# Mutations in an antibody Fv against a head-tail adaptor protein

The target is the head-tail adaptor protein from Phyllobacteriaceae: MAREPVDPGRLRTQFALQQLSAAPDAHGGFTEVWTHVAFVWGVVEATGPSEPVRAGDAEPVIARTIVLRADPRVQPAMRLIAGTERFIVGTVHDPDMTGRFLECRVETEVPA

The starting Fv, numbered sequentially along each chain, is: VH: QITLKESGPTLVKPTQTLTLTCTFSGFSLSTDDLGVSWIRQPPGKALEWLASIYFNDQKLYNPSLKSRLTVTKDTSKNQVVLTMTNMDPVDTATYYCAREEGPNLDYWGQGTLVTVSS VL: DIQMTQSPSSLSTSVGDRVTITCRASQDIHNFLAWYQQKPGKAPKLLIYDADDLASGVASRFSGSGSGTDFTFTISSLQPEDVATYFCQQDYDESYTFGQGTKLEIK

Predicted structure:
């Protein structure tokens, strides 16, 4: 497999890794809250959207790639936070088959 | 040239609050995705991580010392400030600041010895 | 907190010898381990990150290996300037714990 090796020196962005959890509400039911899991290090790849904003459509979802150190705590549906940027993890895979890194396809979470 | 330098008092009395300033150059917490960490080393003993602060103002504290520590930054001055309350003679140590690139401490200051004594 | 235990606590050996230092974590930390060198009277210097990656400008006689809980630091041929204390550090959880150090001296 001929893939460009990940440069570990470029994994300089700290992300707060979060997962969605059920928390009890005051009436015996549950609400969903984001809970902190860990801080992880990586980089947001420069693969910004190339598609124009669609006429008449909702604001386009920006798909990004985040490369992280291989961390078993990172799973799909989790959230990565860097500053004001919020990313929902879609898929996770080993980009260079070395077991040293994870490549995450993520989508930016639109502000409320 | 990346440099860091610790400044502050070298003698503190028990129960007093220690304030240390790290002044750095050759990088910026406003334009670079980096952090600054505080580490101490009692004479002849192991290194102990205290706190870190990052470009995005995220802060981490050693769980065993969390209630005593505050870390802040002034990115316009390239400074990070550590405050540690209720000092005790066991806190006598050399205090270092270091640049955090990813999770690793790649550049260190020379350190400053802080003695806690009556 | 994840505990990091180094072995041996001190070591005295000869120039040209192979040196091995071990570090054991109290739980699985994957490859989230760094090695630092601290020469007498100086601040520590990063040598190895991610268990086996050599930091920039570090001599090739230094190497690291291991994953999970057991890690090894090796100097293939000891030089006089390698007199120092060596520390491992885990960066897996938010305690960032250092090992207690291994003091290396030359006979």
């Amino acid at each position: 497999m001929a893939r460009e090796p990940v440069d570990p020196g470029r994994l300089r962005t700290q992300f707060a890794l979060q997962q969605l959890s059920a928390a009890p509400d005051a009436h015996g039911g549950f609400t969903e809250v984001w809970t902190h899991v860990a801080f992880v290090w990586g980089v947001v790849e420069a693969t910004g959207p190339s598609e124009p904003v669609r006429a008449g459509d909702a604001e386009p979802v920006i798909a990004r790639t985040i490369v992280l150190r291989a961390d078993p705590r990172v799973q799909p549906a989790m959230r990565l936070i860097a500053g004001t940027e919020r990313f929902i993890v879609g898929t996770v895979h080993d980009p260079d088959m070395t077991g040293r890194f994870l490549e995450c396809r993520v989508e930016t979470e639109v502000p409320a | 040239q990346i440099t860091l330098k610790e400044s502050g008092p070298t003698l503190v009395k028990p129960t007093q609050t220690l304030t240390l300033t790290c002044t750095f150059s050759g990088f910026s917490l406003s334009t670079d995705d980096l952090g600054v960490s505080w580490i101490r080393q009692p004479p002849g003993k192991a290194l102990e991580w205290l706190a870190s602060i990052y470009f995005n103002d995220q802060k981490l504290y050693n769980p065993s010392l969390k209630s005593r520590l505050t870390v802040t930054k002034d990115t316009s001055k390239n400074q990070v400030v550590l405050t540690m309350t209720n000092m005790d003679p066991v806190d006598t140590a050399t205090y270092y600041c270091a640049r955090e690139e990813g999770p690793n401490l790649d550049y260190w200051g020379q350190g400053t010895l802080v003695t806690v004594s009556s | 907190d994840i505990q990091m235990t180094q072995s041996p606590s001190s070591l005295s050996t000869s120039v040209g010898d192979r040196v091995t230092i071990t570090c054991r974590a109290s739980q699985d930390i994957h490859n989230f381990l760094a090695w630092y060198q601290q020469k007498p009277g100086k601040a520590p210097k990063l040598l190895i990150y991610d268990a086996d990656d050599l930091a920039s400008g570090v001599a090739s006689r230094f190497s690291g290996s291991g994953s999970g809980t057991d890690f090894t630091f090796t100097i293939s041929s000891l030089q006089p300037e390698d007199v120092a204390t060596y520390f491992c550090q885990q960066d897996y959880d938010e305690s960032y714990t250092f090992g207690q150090g291994t003091k290396l001296e030359i006979k």

Every structure and every effect on binding is computed rather than measured, reflecting a prediction model's assessment of the interface.

## VH E101D with VL Y92F and Y96E

The starting design is the first template, the best design so far. In it, VH E101 in CDR-H3 forms a salt bridge with target R12. In CDR-L3, VL Y92 lies against target R73, and VL Y96 grazes target W41. Our model suggests that VH E101D with VL Y92F and Y96E greatly hinders recognition of the target. The candidate cannot be placed reliably, so its contacts offer no explanation.

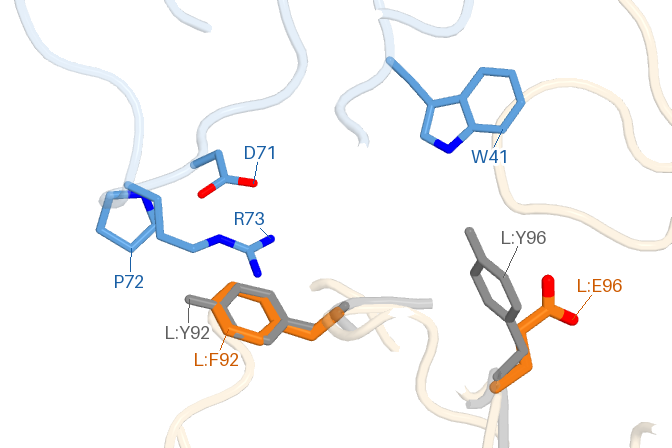
VL Y92F and Y96E are shown near target W41, D71, P72 and R73, with old side chains gray, new ones orange and target residues blue. Only one of the repeated predictions is pictured each time, with dashes for its possible hydrogen bonds; the text counts only contacts that most of the models share.

## VH P103Y

This mutation puts tyrosine in place of a CDR-H3 proline that rests against target W41 and R69. With the template as the baseline, it sharply lowers predicted affinity. No dependable complex emerges, but a plausible inference is that the site needs proline's compact ring and constrained backbone.

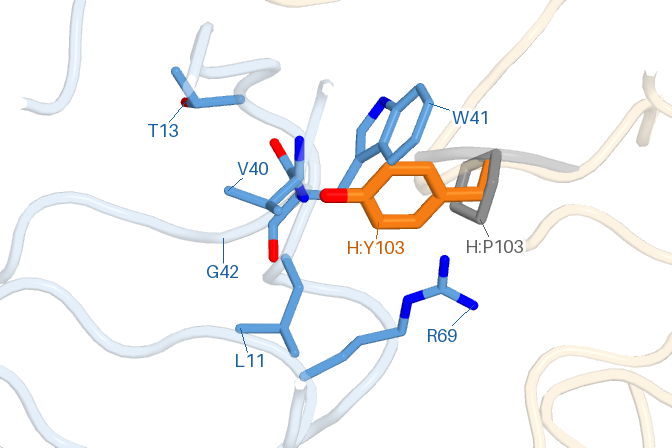
VH P103Y is overlaid on the template's pose, near target L11, T13, W41 and R69.

## VL H30S and F32H

In CDR-L1, VL H30 contacts target A70 and hydrogen-bonds to its backbone, while VL F32 lies across target R69, A70 and D71. The H30S and F32H pair is computationally classified as strongly affinity-enhancing, and this candidate becomes the template.

VL S30 keeps the backbone bond with a smaller side chain. VL H32 still packs against target R69 and D71, and adds hydrogen bonds to R69 and the A70 backbone. Nearby, VL D50 and D53 gain packing against target R69 and P8, respectively. A ring able to hydrogen-bond probably suits this polar patch, although neither mutation is tested alone.

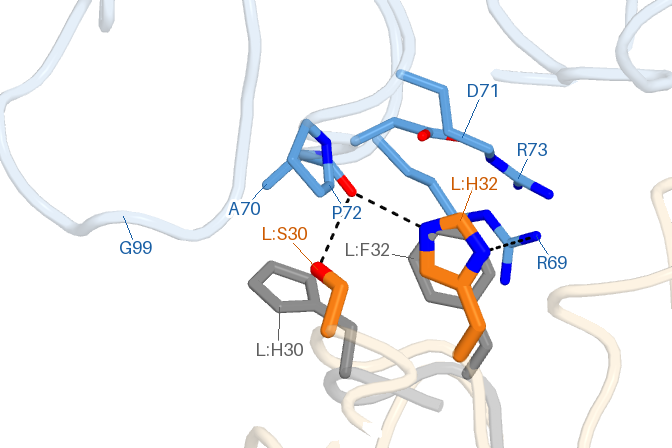
VL H30S and F32H are shown with target R69 to R73 and G99.

## VH F55Y

F55Y adds a hydroxyl to a CDR-H2 ring that only brushes target Q14. Our model suggests that it does not appreciably affect recognition, and the template stands. The tyrosine makes no persistent target contact, so its hydroxyl apparently finds no partner.

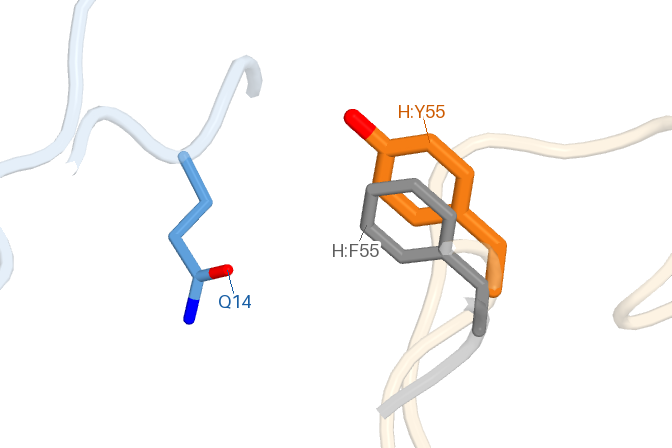
VH F55Y is shown beside target Q14.

## VH L34M and Q58N with VL E94D

VH L34 in CDR-H1 has no stable target contact, and VH Q58 in CDR-H2 leans on target F39. VL E94 in CDR-L3 also leans on F39 and hydrogen-bonds to its backbone and to target H36. Relative to the template, the three mutations raise predicted affinity, and all are carried forward.

VH N58 keeps its packing and adds a hydrogen bond to target Q14. VL D94 retains the hydrogen bonds but not the F39 packing, and VH M34 remains without a stable contact. Elsewhere, VH Y54 gains packing against target W41, while VH N56 and VL Y92 gain hydrogen bonds to target Q14 and R73, respectively. The shorter polar side chains may fit better, but the credit belongs to the set.

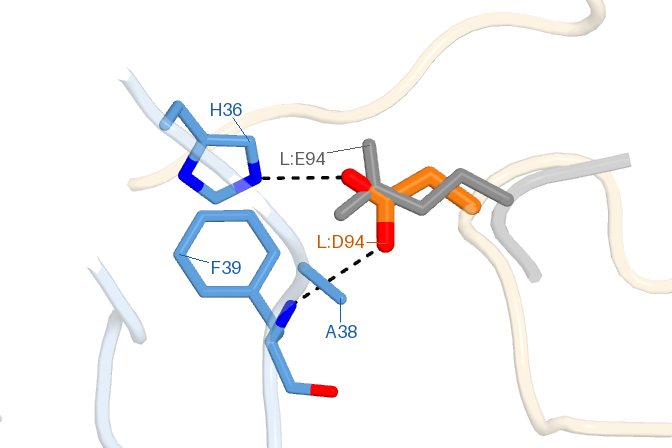
VL E94D is shown with target H36, A38 and F39.

## VH P103V

Valine now replaces the CDR-H3 proline, which sits against target W41 in this template. The mutant is classified by prediction as strongly affinity-reducing. VH V103 only skims target W41 and R69. Although the VH G102 backbone gains a bond to W41, VL S30 loses its bond to target A70, and VL D50 and D53 lose packing. Since both valine and tyrosine fare poorly, proline's shape and rigidity probably matter more than hydrophobicity alone.

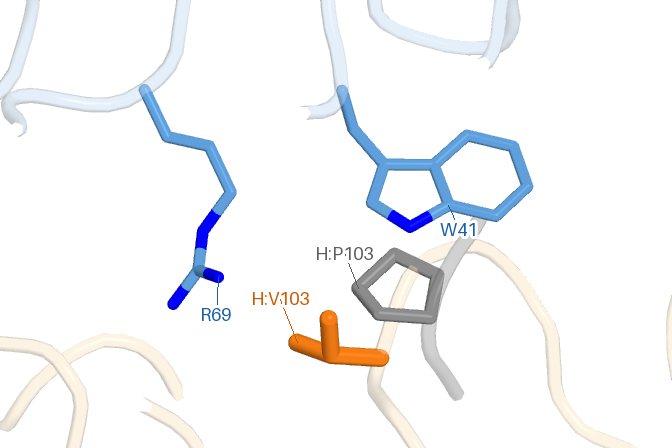
VH P103V is shown with target W41 and R69.

## VL S30D, D50W and D52P

VL S30 hydrogen-bonds to the target A70 backbone, and in CDR-L2, VL D50 and D52 form salt bridges with target R69 and R100, respectively. Our model suggests that S30D, D50W and D52P together severely hinder recognition.

VL W50 packs against target L11, R69, R100 and F101, but the salt bridges from the mutated positions disappear. VL D30 makes only glancing contact, and VL H32 loses its bond to target R69. Added hydrophobic surface seems a poor exchange for this polar network.

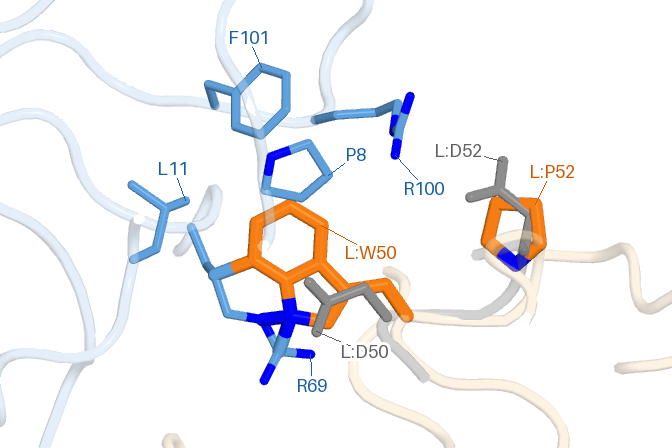
VL D50W and D52P are shown with target P8, L11, R69, R100 and F101.

## VH E100R with VL D50I and Y92L

VH E100 in CDR-H3 grazes target W41, VL D50 pairs with target R69, and VL Y92 packs against target P72 and R73, hydrogen-bonding to the latter. With the template as the baseline, the three mutations greatly lower predicted affinity. The model finds no trustworthy binding arrangement. Removing acidic residues and adding an arginine may be unfavorable against this arginine-rich surface.

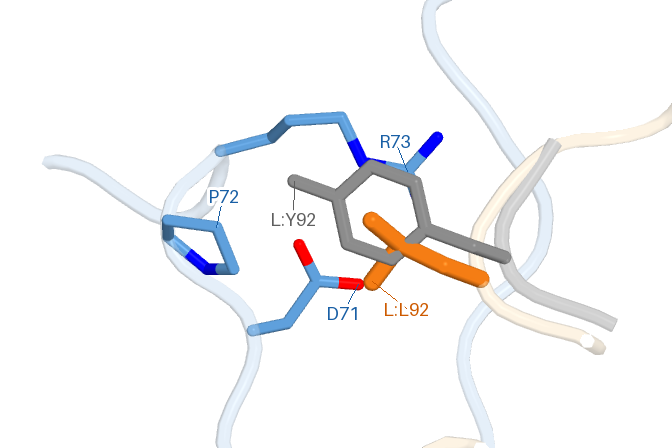
VL Y92L is shown with target D71, P72 and R73.

## VH D33G

D33G removes a CDR-H1 side chain at a position that only lightly touches target R12. The mutant is predicted to be affinity-enhancing and becomes the template.

VH G33 forms a backbone-to-backbone hydrogen bond with target R12, and VH D32 gains a backbone hydrogen bond to the same residue. VH F55 and P103 gain packing against target W41 and R69, respectively, while VL H32, D50 and D53 lose some packing. Glycine's small size and flexibility probably let the main chain approach the target.

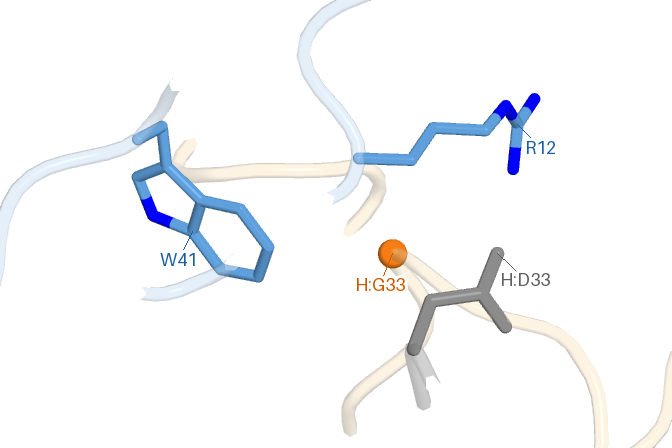
VH D33G is shown with target R12 and W41.

## VH T31D and D32S with VL D93S

In CDR-H1, VH T31 brushes target R12 and VH D32 makes its backbone bond there. VL D93 in CDR-L3 skims target R73. Our model suggests that the three mutations leave recognition essentially unchanged, and they are not kept. VH D31 has no lasting contact, both serines touch the target only lightly, and VL Y92 loses a bond to target D71. These peripheral positions appear tolerant of small polar residues.

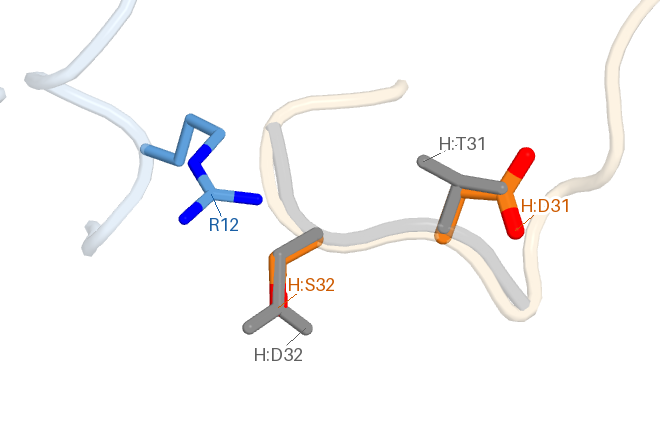
VH T31D and D32S are shown with target R12.

## VL Y92F

Y92F removes the hydroxyl from a tyrosine that hydrogen-bonds to target D71 and R73 and packs against P72 and R73. Predicted affinity stays near the template's baseline, so tyrosine is retained. VL F92 loses the side-chain bonds but lies against target D71, P72 and R73 and keeps the backbone bond to R73. The ring therefore seems to matter more than the hydroxyl.

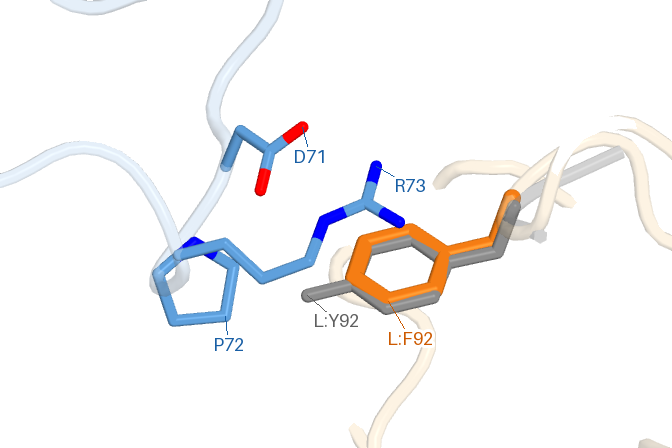
VL Y92F is shown with target D71, P72 and R73.

## VH D32E and L60W

Both mutations enlarge a side chain: VH D32 has a backbone bond to target R12, and VH L60 in CDR-H2 rests on target F39. The pair is computationally classified as strongly affinity-reducing.

VH E32 engages target T13 instead, while VH W60 stays on F39. VL H32 regains packing against target D71, but VH F55 loses its packing on target W41, and VL Y92 and D94 lose bonds to target D71 and H36. The extra bulk at either position may shift the Fv.

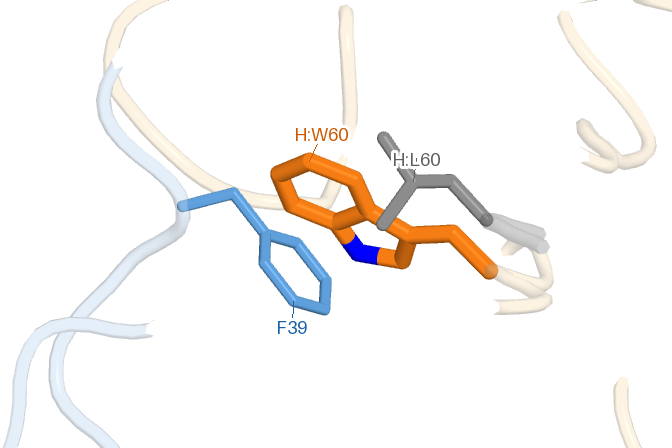
VH L60W is shown with target F39.

## VL S30H, H32F and Y92F

This candidate combines Y92F, beside target P72 and R73, with the original CDR-L1 residues. In the template, VL S30 and H32 hydrogen-bond to the target A70 backbone, and H32 also bonds to target R69. Our model suggests that the combination greatly hinders recognition.

All three new rings pack against the target, but the CDR-L1 hydrogen bonds vanish, and VL D94 loses contacts with target A38 and F39. Because Y92F alone is neutral on this template, the reversions are the likely cause.

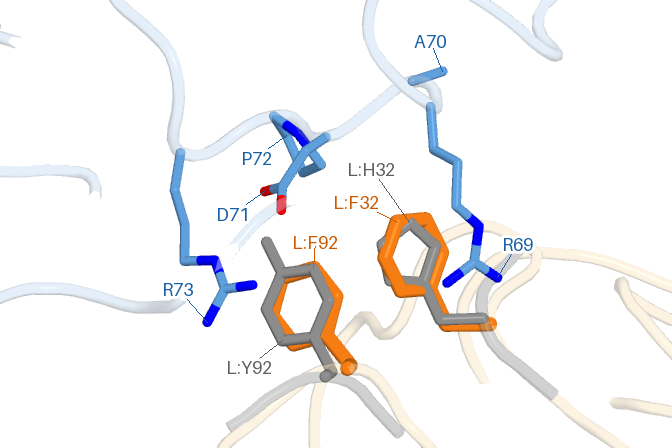
VL H32F and Y92F are shown with target R69 to R73.

## VH N56T with VL H32Q and Y92Q

VH N56 in CDR-H2 hydrogen-bonds to target Q14, VL H32 bonds to target R69 and A70, and VL Y92 covers target P72 and R73. Against the template, the three mutations lower predicted affinity.

VH T56 and VL Q32 preserve their predecessors' hydrogen bonds, whereas VL Q92 scarcely reaches the target. Some contacts appear elsewhere, but VH P103 loses its packing on target W41, and VL S30 and D94 lose bonds to target A70 and H36. Loss of the ring at VL 92 is a plausible cause, though it is not isolated.

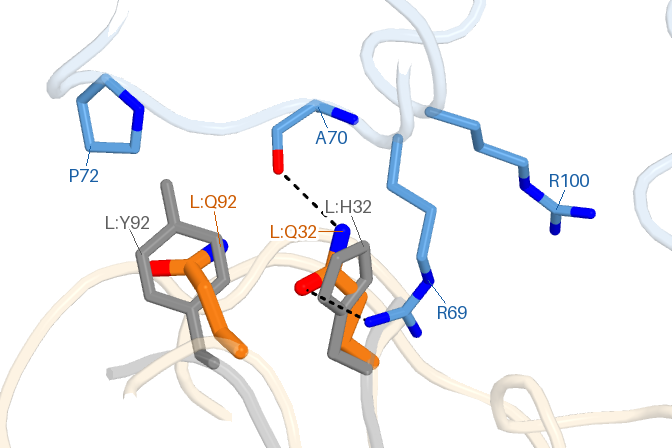
VL H32Q and Y92Q are shown with target R69, A70, P72 and R100, with the template overlaid on the candidate's pose.

## VL Y92Q and D94P

In CDR-L3, VL Y92 engages target D71 to R73, while VL D94 contacts target A38 and hydrogen-bonds to H36 and the F39 backbone. The double mutant is predicted to be strongly affinity-reducing and is not kept. No reliable complex is available to explain this, but glutamine lacks the aromatic ring, and proline cannot reproduce aspartate's hydrogen bonds and may distort the loop.

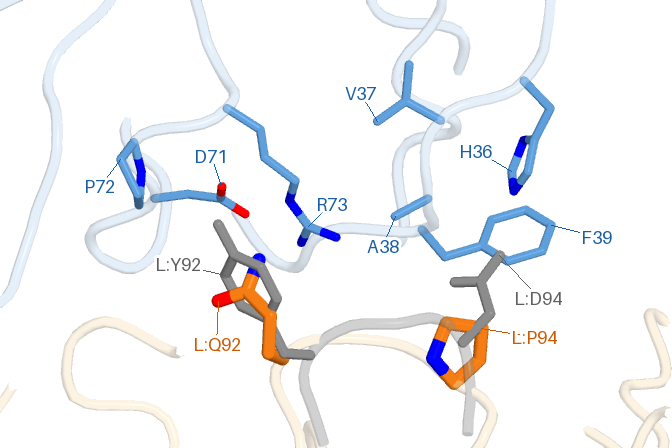
VL Y92Q and D94P are overlaid on the template's pose, near target H36 to F39 and D71 to R73.

## VH D33G, L34M and Q58N with VL H30S, F32H and E94D

The best design carries these six mutations, has a confidently modelled interface and is predicted to bind far better than the start: VH: QITLKESGPTLVKPTQTLTLTCTFSGFSLSTDGMGVSWIRQPPGKALEWLASIYFNDNKLYNPSLKSRLTVTKDTSKNQVVLTMTNMDPVDTATYYCAREEGPNLDYWGQGTLVTVSS VL: DIQMTQSPSSLSTSVGDRVTITCRASQDISNHLAWYQQKPGKAPKLLIYDADDLASGVASRFSGSGSGTDFTFTISSLQPEDVATYFCQQDYDDSYTFGQGTKLEIK

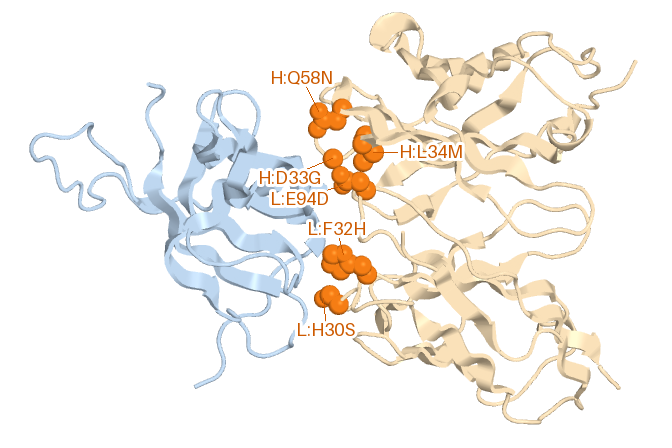
The whole complex shows the target in pale blue and the Fv in pale orange, with side chains that differ from the start as orange spheres.

The predictions favor acidic partners for the target's arginines: VH E101 for R12, VL D50 and D91 for R69, and VL D52 and D53 for R100. Along target R69 to R73, they favor serine at VL 30 together with a hydrogen-bonding histidine at VL 32, and an aromatic ring, tyrosine or phenylalanine, at VL 92.

In the preferred model, VH Y54, F55 and P103 pack around target W41, and VH L60 rests on target F39. Short polar side chains border this patch, with VH N56 and N58 bonding to target Q14 and VL D94 to target H36 and the F39 backbone. Glycine at VH 33 allows main-chain pairing with target R12.

The predictions disfavor replacing VH P103, enlarging VH 32 and 60 together, and combinations that remove the CDR-L2 salt bridges, the CDR-L1 hydrogen bonds or the ring at VL 92.